The target is an HTH marR-type domain-containing protein from a Chloroflexota bacterium.

Target sequence: MSHFEFAVMVALSRQPGRSLQLKDLAVVANGSLSRLSHVISRLERHGWVRRTRGIKGRATNAELTSKGYQKVSAAGPIHFQEVRRLVFDVLTPDEVTALEHVAARLNVGLLRRSS

Starting minibinder sequence: MSLYIIGLLWLIVELYYSKDGDEYEEGMDRAERKMVKAGKKLGVDPEEVRLMFSKFIFFFFSQ

A model of the two together, with the target as the first chain:
């Protein structure tokens, strides 16, 4: 399963009903509807995703099947380990600790301003 | 601007510390909650915040 295919399935798994309109999924995936359509067709052939229609066939949704949910859950740790290596190869533990400190300070600052 | 920065930073931090295998989903949930909380303080609709967060998730995992 490619990284793009995995990302599509993760995105669907986080949605209510494990479903999202194709137009919204294209926005999430940075607007490549043609690429997305090919990926969705490939995921359908595996039985991991199905295209569904809204009432009277007005919208096309991508829905993660039960088989697809099981697949993304099983593949998740492996793909996540690869993402961690790619992302964290450019960061040191000290840099991540500094990022955590900055994020916490920004959260505190925003909460005080709004309160 | 600061909402995007907060969301991205927390996602990086929470995923970095999800090193015990199958905890990355909870890490994503924690980061999303922090971004939604910050969004509320900035007056940003939670639905819009969750859409922004979904784009980070996709970018992160599509590499």
């Amino acid at each position: 399963m490619s990284h793009f295919e995995f990302a599509v399935m993760v995105a669907l798994s986080r949605q209510p009903g494990r479903s999202l309109q194709l137009k919204d999924l294209a926005v999430v995936a940075n607007g490549s509807l043609s690429r997305l359509s090919h990926v969705i067709s490939r995921l359908e052939r595996h039985g991991w995703v199905r295209r569904t229609r809204g009432i009277k066939g007005r919208a096309t949704n991508a829905e993660l099947t039960s088989k697809g949910y099981q697949k993304v859950s099983a593949a998740g740790p492996i793909h996540f380990q690869e993402v961690r290596r790619l992302v964290f190869d450019v960061l040191t533990p000290d840099e991540v600790t500094a990022l955590e400190h900055v994020a916490a300070r920004l959260n505190v600052g925003l909460l005080r301003r709004s309160s | 601007m600061s909402l995007y920065i907060i969301g991205l930073l927390w996602l990086i931090v929470e995923l970095y510390y999800s090193k015990d295998g199958d905890e990355y989903e909870e890490g994503m949930d924690r980061a999303e909650r922090k971004m939604v909380k910050a969004g509320k303080k900035l007056g940003v609709d939670p639905e819009e915040v969750r859409l922004m967060f979904s784009k980070f998730i996709f970018f992160f995992f599509s590499q």

None of these binders was made or assayed, so every structure and binding effect described here is a prediction.

The first variant carried W10F+Y16V in the binder's first helix. W10 had packed against target A103, A104 and N107, hydrogen bonding to the last, while Y16 lay on target F88 and V96. Predicted binding was essentially unchanged, and the starting sequence remained the working design. F10 touched only target N107. V16 settled against target V83, R84, V87 and F88 and kept a backbone hydrogen bond to R84, so neither original ring seemed essential.

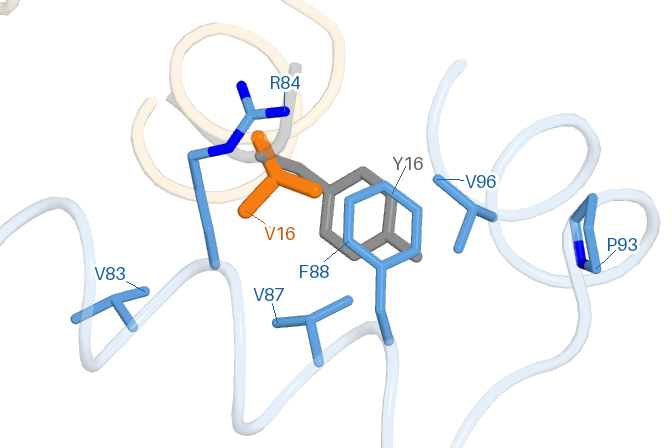
Y16V, with the old side chain in gray, the new one in orange and target residues including V83, R84, V87 and F88 in blue. Here and below, any dashes link polar atoms that lie close in one sampled model; a bond that most other predictions lack is treated as absent in the text.

L9R+Y16H+E25D altered L9, which rested on target L99 and A103, along with Y16 and E25, which only grazed target R14. This variant was predicted to bind more weakly and was dropped. It had no reliable pose. Placing charged arginine and polar histidine against largely nonpolar surface was a plausible cost, though their effects could not be separated.

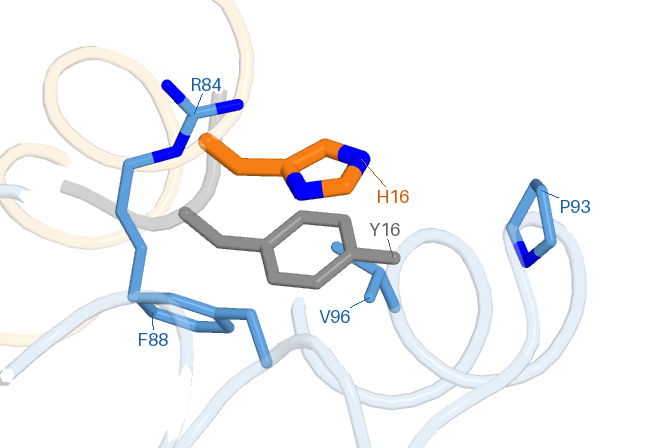
Y16H beside target R84, F88, P93 and V96.

In K19N+I57T+Q63Y, the old K19 had no lasting target contact, I57 brushed target V10 and R14, and Q63 made a backbone hydrogen bond to target H3. The predicted effect was neutral, so the working design stood. N19 and T57 made no consistent contacts, and Y63 kept the hydrogen bond, as one might expect when the backbone supplies it.

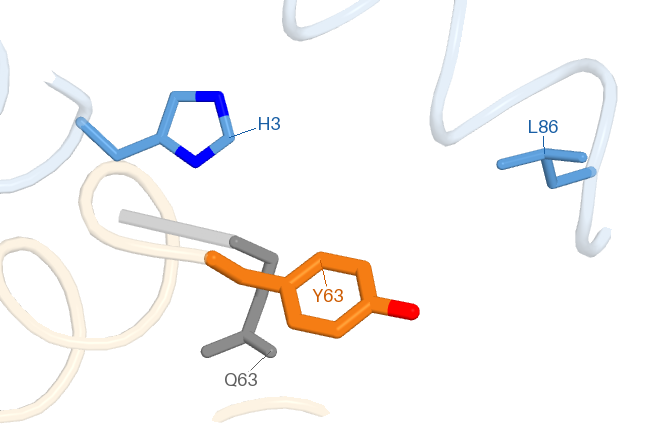
Q63Y with target H3 and L86.

V13T+F61Y added a hydroxyl at each position. V13 had touched target L99 and E100, and F61, in the third helix, had packed on target F6, A7, F80 and V83. Predicted binding hardly moved, and neither replacement was kept. T13 held its contacts and reached target F88, while Y61 exchanged target F80 and V83 for V10 and H79. Similar shapes probably made both tolerable.

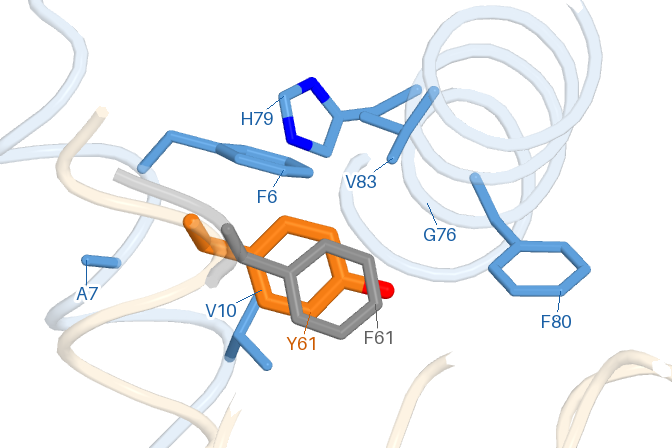
F61Y among target F6, A7, V10, H79, F80 and V83.

Next came W10Y+I12S+M28D, affecting W10 on target N107, I12 on target F88 and the second helix's M28 on target R14. The combination was predicted to diminish binding severely and was rejected. No dependable pose emerged. Since phenylalanine had been tolerated at position 10, suspicion fell more on S12 and D28, which swapped greasy side chains for small polar ones less able to pack.

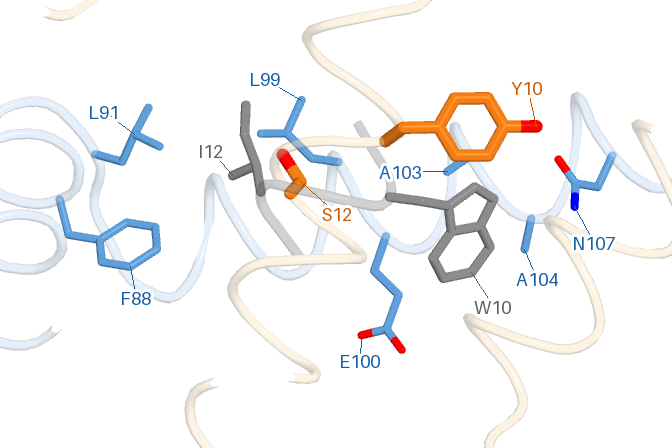
W10Y+I12S laid onto the working design's pose, near target F88, A103, A104 and N107.

W10R+F58V replaced W10 again, together with F58, whose ring lay among target F4, A7, V8, V28 and A29. The variant was predicted to bind about as tightly as the working design and was not adopted. R10 scarcely reached target N107, further evidence that the tryptophan was dispensable. V58 lost target F4 and V8, but new packing elsewhere, including binder S2 on target L110, may have compensated.

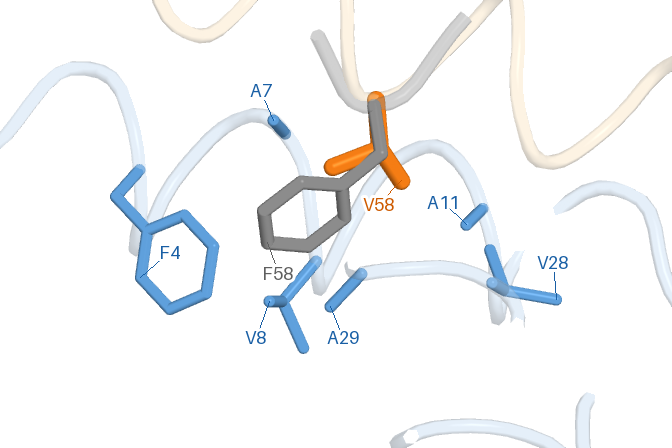
F58V amid target F4, A7, V8, A11, V28 and A29.

Y24M+M28I changed two second-helix residues, Y24 against target G76 and F80, and M28 against target R14. There was no clear predicted effect, and the working design stayed. M24 retained only target F80, and I28 made marginal contact with target R14. Remaining hydrophobic was apparently enough here, even with less packing.

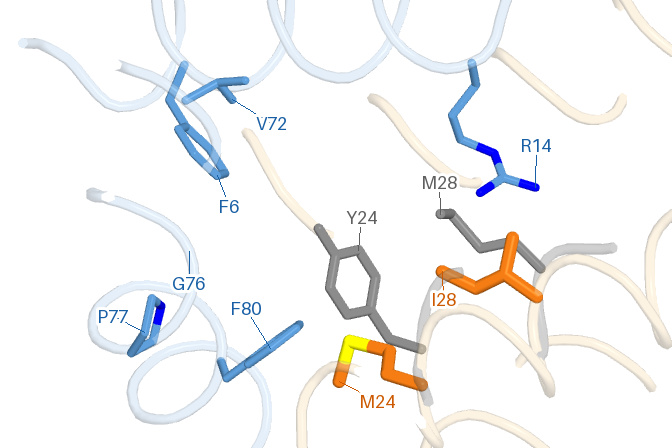
Y24M+M28I near target F6, R14, G76 and F80.

With L15Y+E32K+K55I, the residues exchanged were L15 on target F80, E32 in a salt bridge with target R14, and K55 on target V28. The predicted effect was strongly negative, and the variant was discarded. Its placement on the target was uncertain. K32 would put a positive charge beside the arginine, a likely source of repulsion, although the other replacements could have contributed.

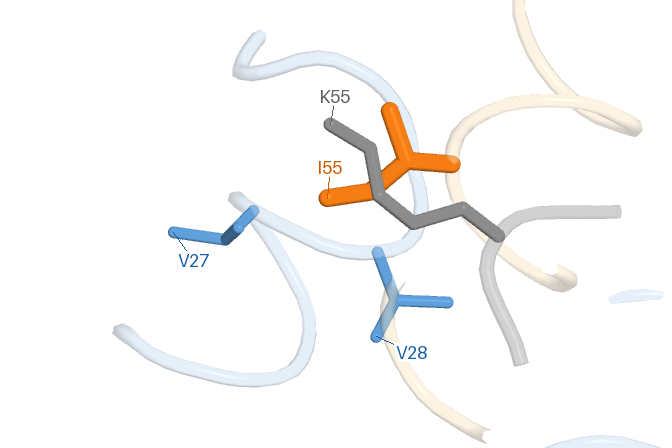
K55I laid onto the working design's pose, beside target V27 and V28.

E32R+L51V+F58Y revisited E32 and its salt bridge, along with L51, at the fringe of target V28, and the well-packed F58. This set was predicted to bind far more weakly and was also left behind. Again no pose could be trusted. A second setback involving a positive residue at 32 supported the repulsion argument, but the hydroxyl of Y58 might also have suited its nonpolar surroundings poorly.

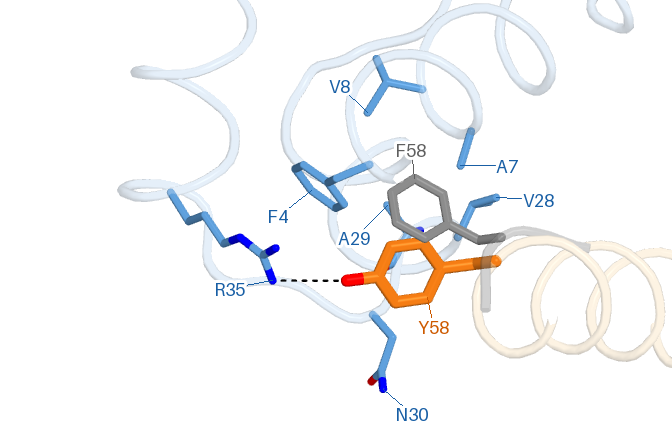
F58Y with target F4, A7, V8, V28, A29, N30 and R35.

Y17R+E25F involved two lightly engaged residues, Y17 near target V96, T97 and E100, and E25 near target R14. The pair was predicted to boost binding and became the working design. R17 formed a salt bridge with target E100, and F25 packed on target S13, Y69 and S73. Each turned a glancing contact into a substantial one, through complementary charge or a broad ring, so either could have driven the gain.

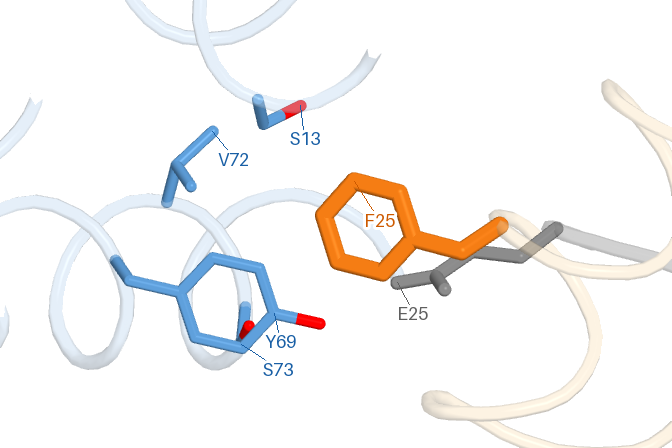
E25F against target S13, Y69, V72 and S73.

On this new background, D29E+F60I altered D29, another salt-bridge partner of target R14, and F60, which lay on target H79 and V83. The predicted effect was negative, so both were dropped. E29 barely reached the arginine, and I60 kept only target V83. Preserving charge or hydrophobicity apparently did not make up for altered length and shape.

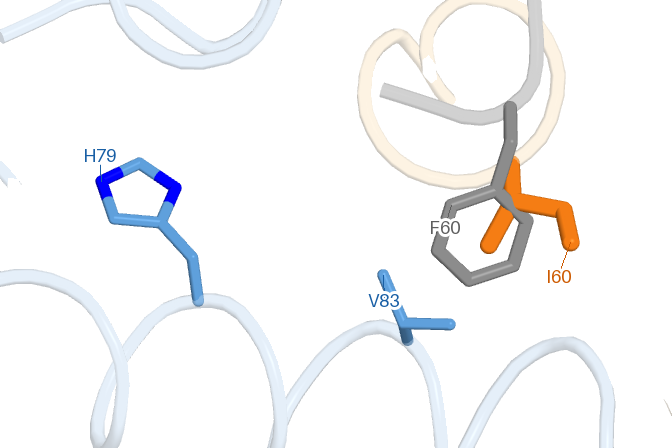
F60I next to target H79 and V83.

Y24F+S54A+F58V came next. Y24 now hydrogen bonded to the backbone of target V72 and packed on target G76 and P77, S54 touched target V28, and F58 occupied its usual patch. The variant was predicted to bind more weakly and was not retained. The binder shifted, with F24 on target F6, G76 and F80, A54 on target A11 and V28, and V58 again missing target F4 and V8. Because F58V had been tolerated earlier, any cost from it probably depended on context.

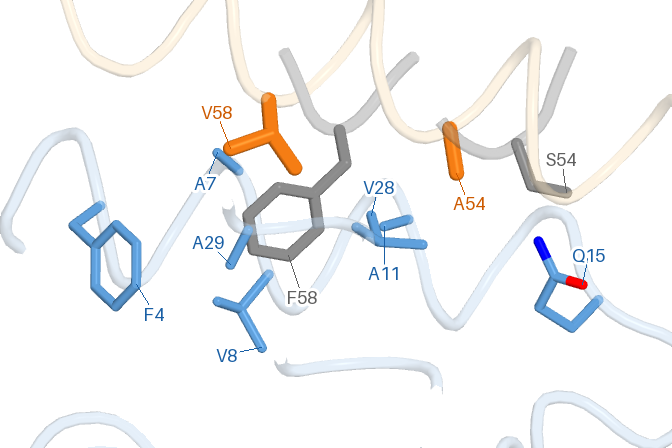
F58V+S54A with target F4, A7, V8, A11, V28 and A29.

L42K+F60Y+F61I replaced L42, then on target L111 and R112, F60 on target H79 and V83, and F61 on target F6, A7, V10 and H79. Together they were predicted to diminish binding, leaving the working design in place. In an altered pose, Y60 and I61 still found hydrophobic partners, but K42 only skimmed target L110. Lysine likely suited that leucine-rich surface poorly, and it may also have been repelled by target R112.

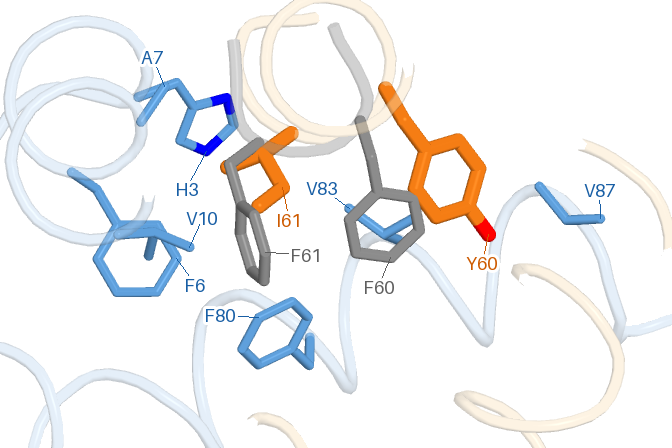
F61I+F60Y among target F6, A7, V10, F80, V83 and V87.

S54T+K55R enlarged two neighbors, S54 on target V28 and K55 on target V27 and V28. Weaker binding was predicted, and the pair was set aside. T54 gained packing on target A11 and a hydrogen bond to target Q15, while R55 kept only target V28. The binder also moved, and its L3, W10 and I12 lost contacts, suggesting that extra bulk here disturbed the fit elsewhere.

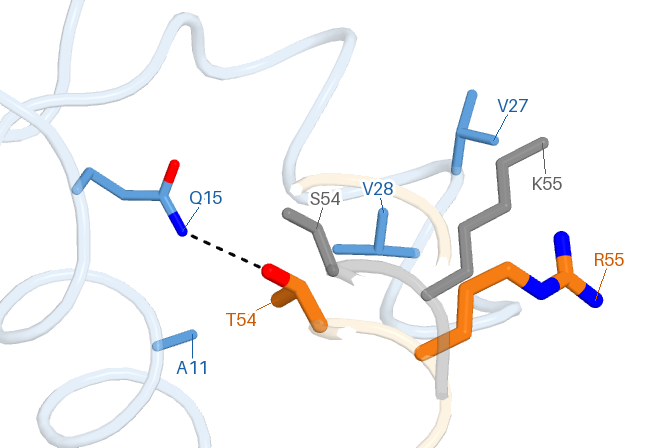
K55R+S54T beside target A11, Q15, V27 and V28.

In I12L+S62H, the original I12 packed on target V83 and F88, and S62 lightly touched target H3 and A7. The predicted effect was negative, and neither was carried forward. H62 packed on target H3 and F4, but L12 lost target V83. Isoleucine's branching may have fitted better, though the contacts did not settle the cause.

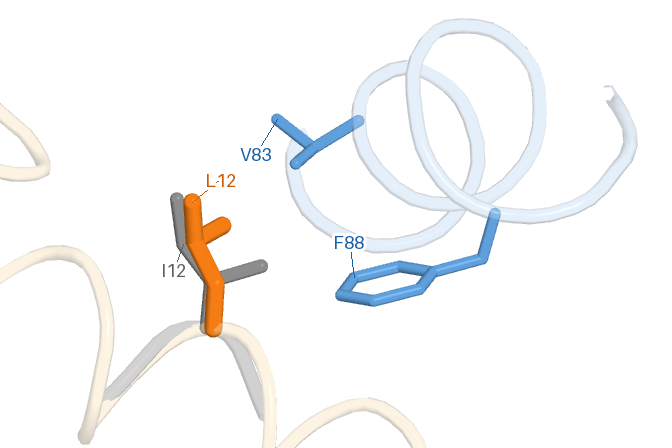
I12L with target V83 and F88.

S2L+E32Q+S54A changed S2, which had no stable target contact, E32 in its salt bridge with target R14, and S54 on target V28. This variant was predicted to bind more tightly and took over as the working design. The pose adjusted, with L2 packing on target L106 and L110, Q32 hydrogen bonding to the backbone of target R14, and A54 staying on target V28. The new leucine packing was a plausible contributor. Position 32 evidently could do without its negative charge, so the earlier setbacks were unlikely to reflect the lost salt bridge alone.

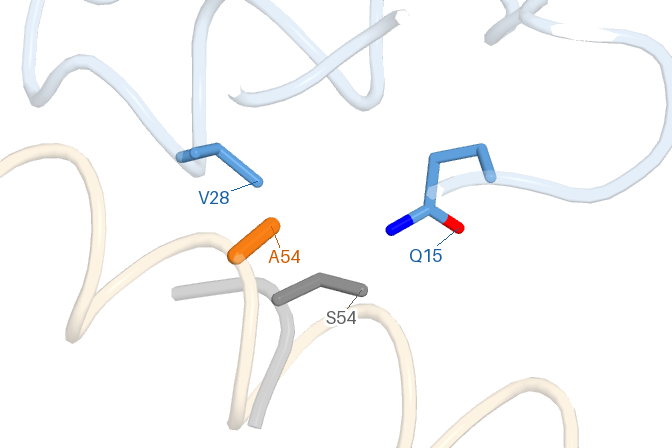
S54A near target Q15 and V28.

Y24F+M28L followed, at a stage when Y24 touched target F80 and M28 touched target V10 and R14. The predicted effect was positive, and both replacements joined the working design. F24 spread across target F6, G76 and F80, while L28 rested on target R14. Removing the hydroxyl probably let the ring sit better in this nonpolar patch. Y24F and S54A had both appeared in an unfavorable variant, showing how easily companion replacements can mislead.

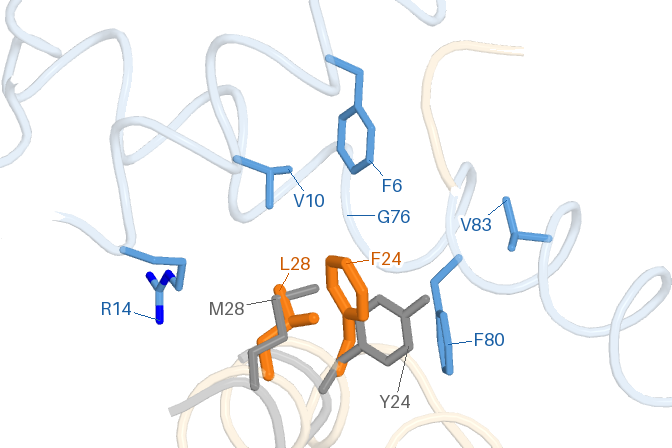
Y24F+M28L among target F6, V10, R14, G76 and F80.

K19P+D29E altered K19, loosely near target Q81 and R84, and D29, which both packed on and formed a salt bridge with target R14. The pair was predicted to diminish binding and was rejected. E29 kept the bridge but lost the packing, again hinting that the shorter aspartate fitted better. P19 made no lasting contact, and neighboring S18 lost its backbone hydrogen bond to target R84, perhaps because proline constrained the loop.

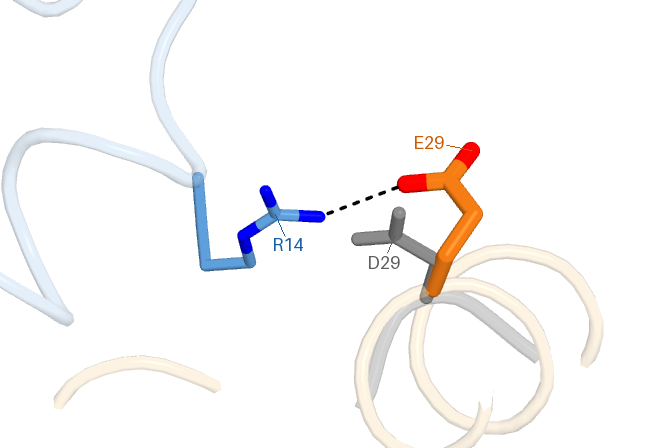
D29E beside target R14.

The best design overall carried S2L+Y17R+Y24F+E25F+M28L+E32Q+S54A. It had a confidently modelled interface and was predicted to bind far more tightly than the starting minibinder.

Final sequence: MLLYIIGLLWLIVELYRSKDGDEFFEGLDRAQRKMVKAGKKLGVDPEEVRLMFAKFIFFFFSQ

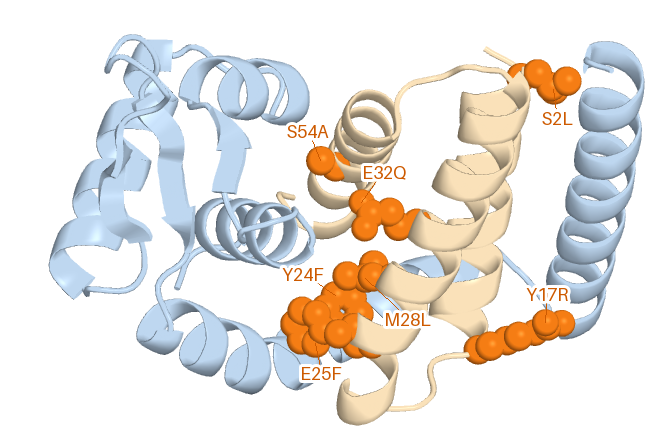
The final complex, with the target in pale blue, the binder in pale orange and side chains that differ from the start as orange spheres.

The predictions favored broad hydrophobic coverage of this target. In the binder's first helix, L2, I6, L9 and V13 followed the target surface from V96 to L110, with Y16 on target F88. Aromatic F24 and F61 met target F6 and F80, F25 lay near target V10 and S73, and L28 covered target R14. In the third helix, F58 packed around target A7 and V8, and a small residue at 54 suited target V28. Charge was favored where it had a partner, with binder R17 facing target E100 and the short D29 facing target R14. Neutral glutamine served at binder position 32, while positions 10 and 63 appeared forgiving.

Although every replacement was tried in combination, the predictions argued against positive charge at binder position 32, polar or charged residues at 9, 12, 28 and 42, extra bulk at 54 and 55, lengthening D29 and replacing F60.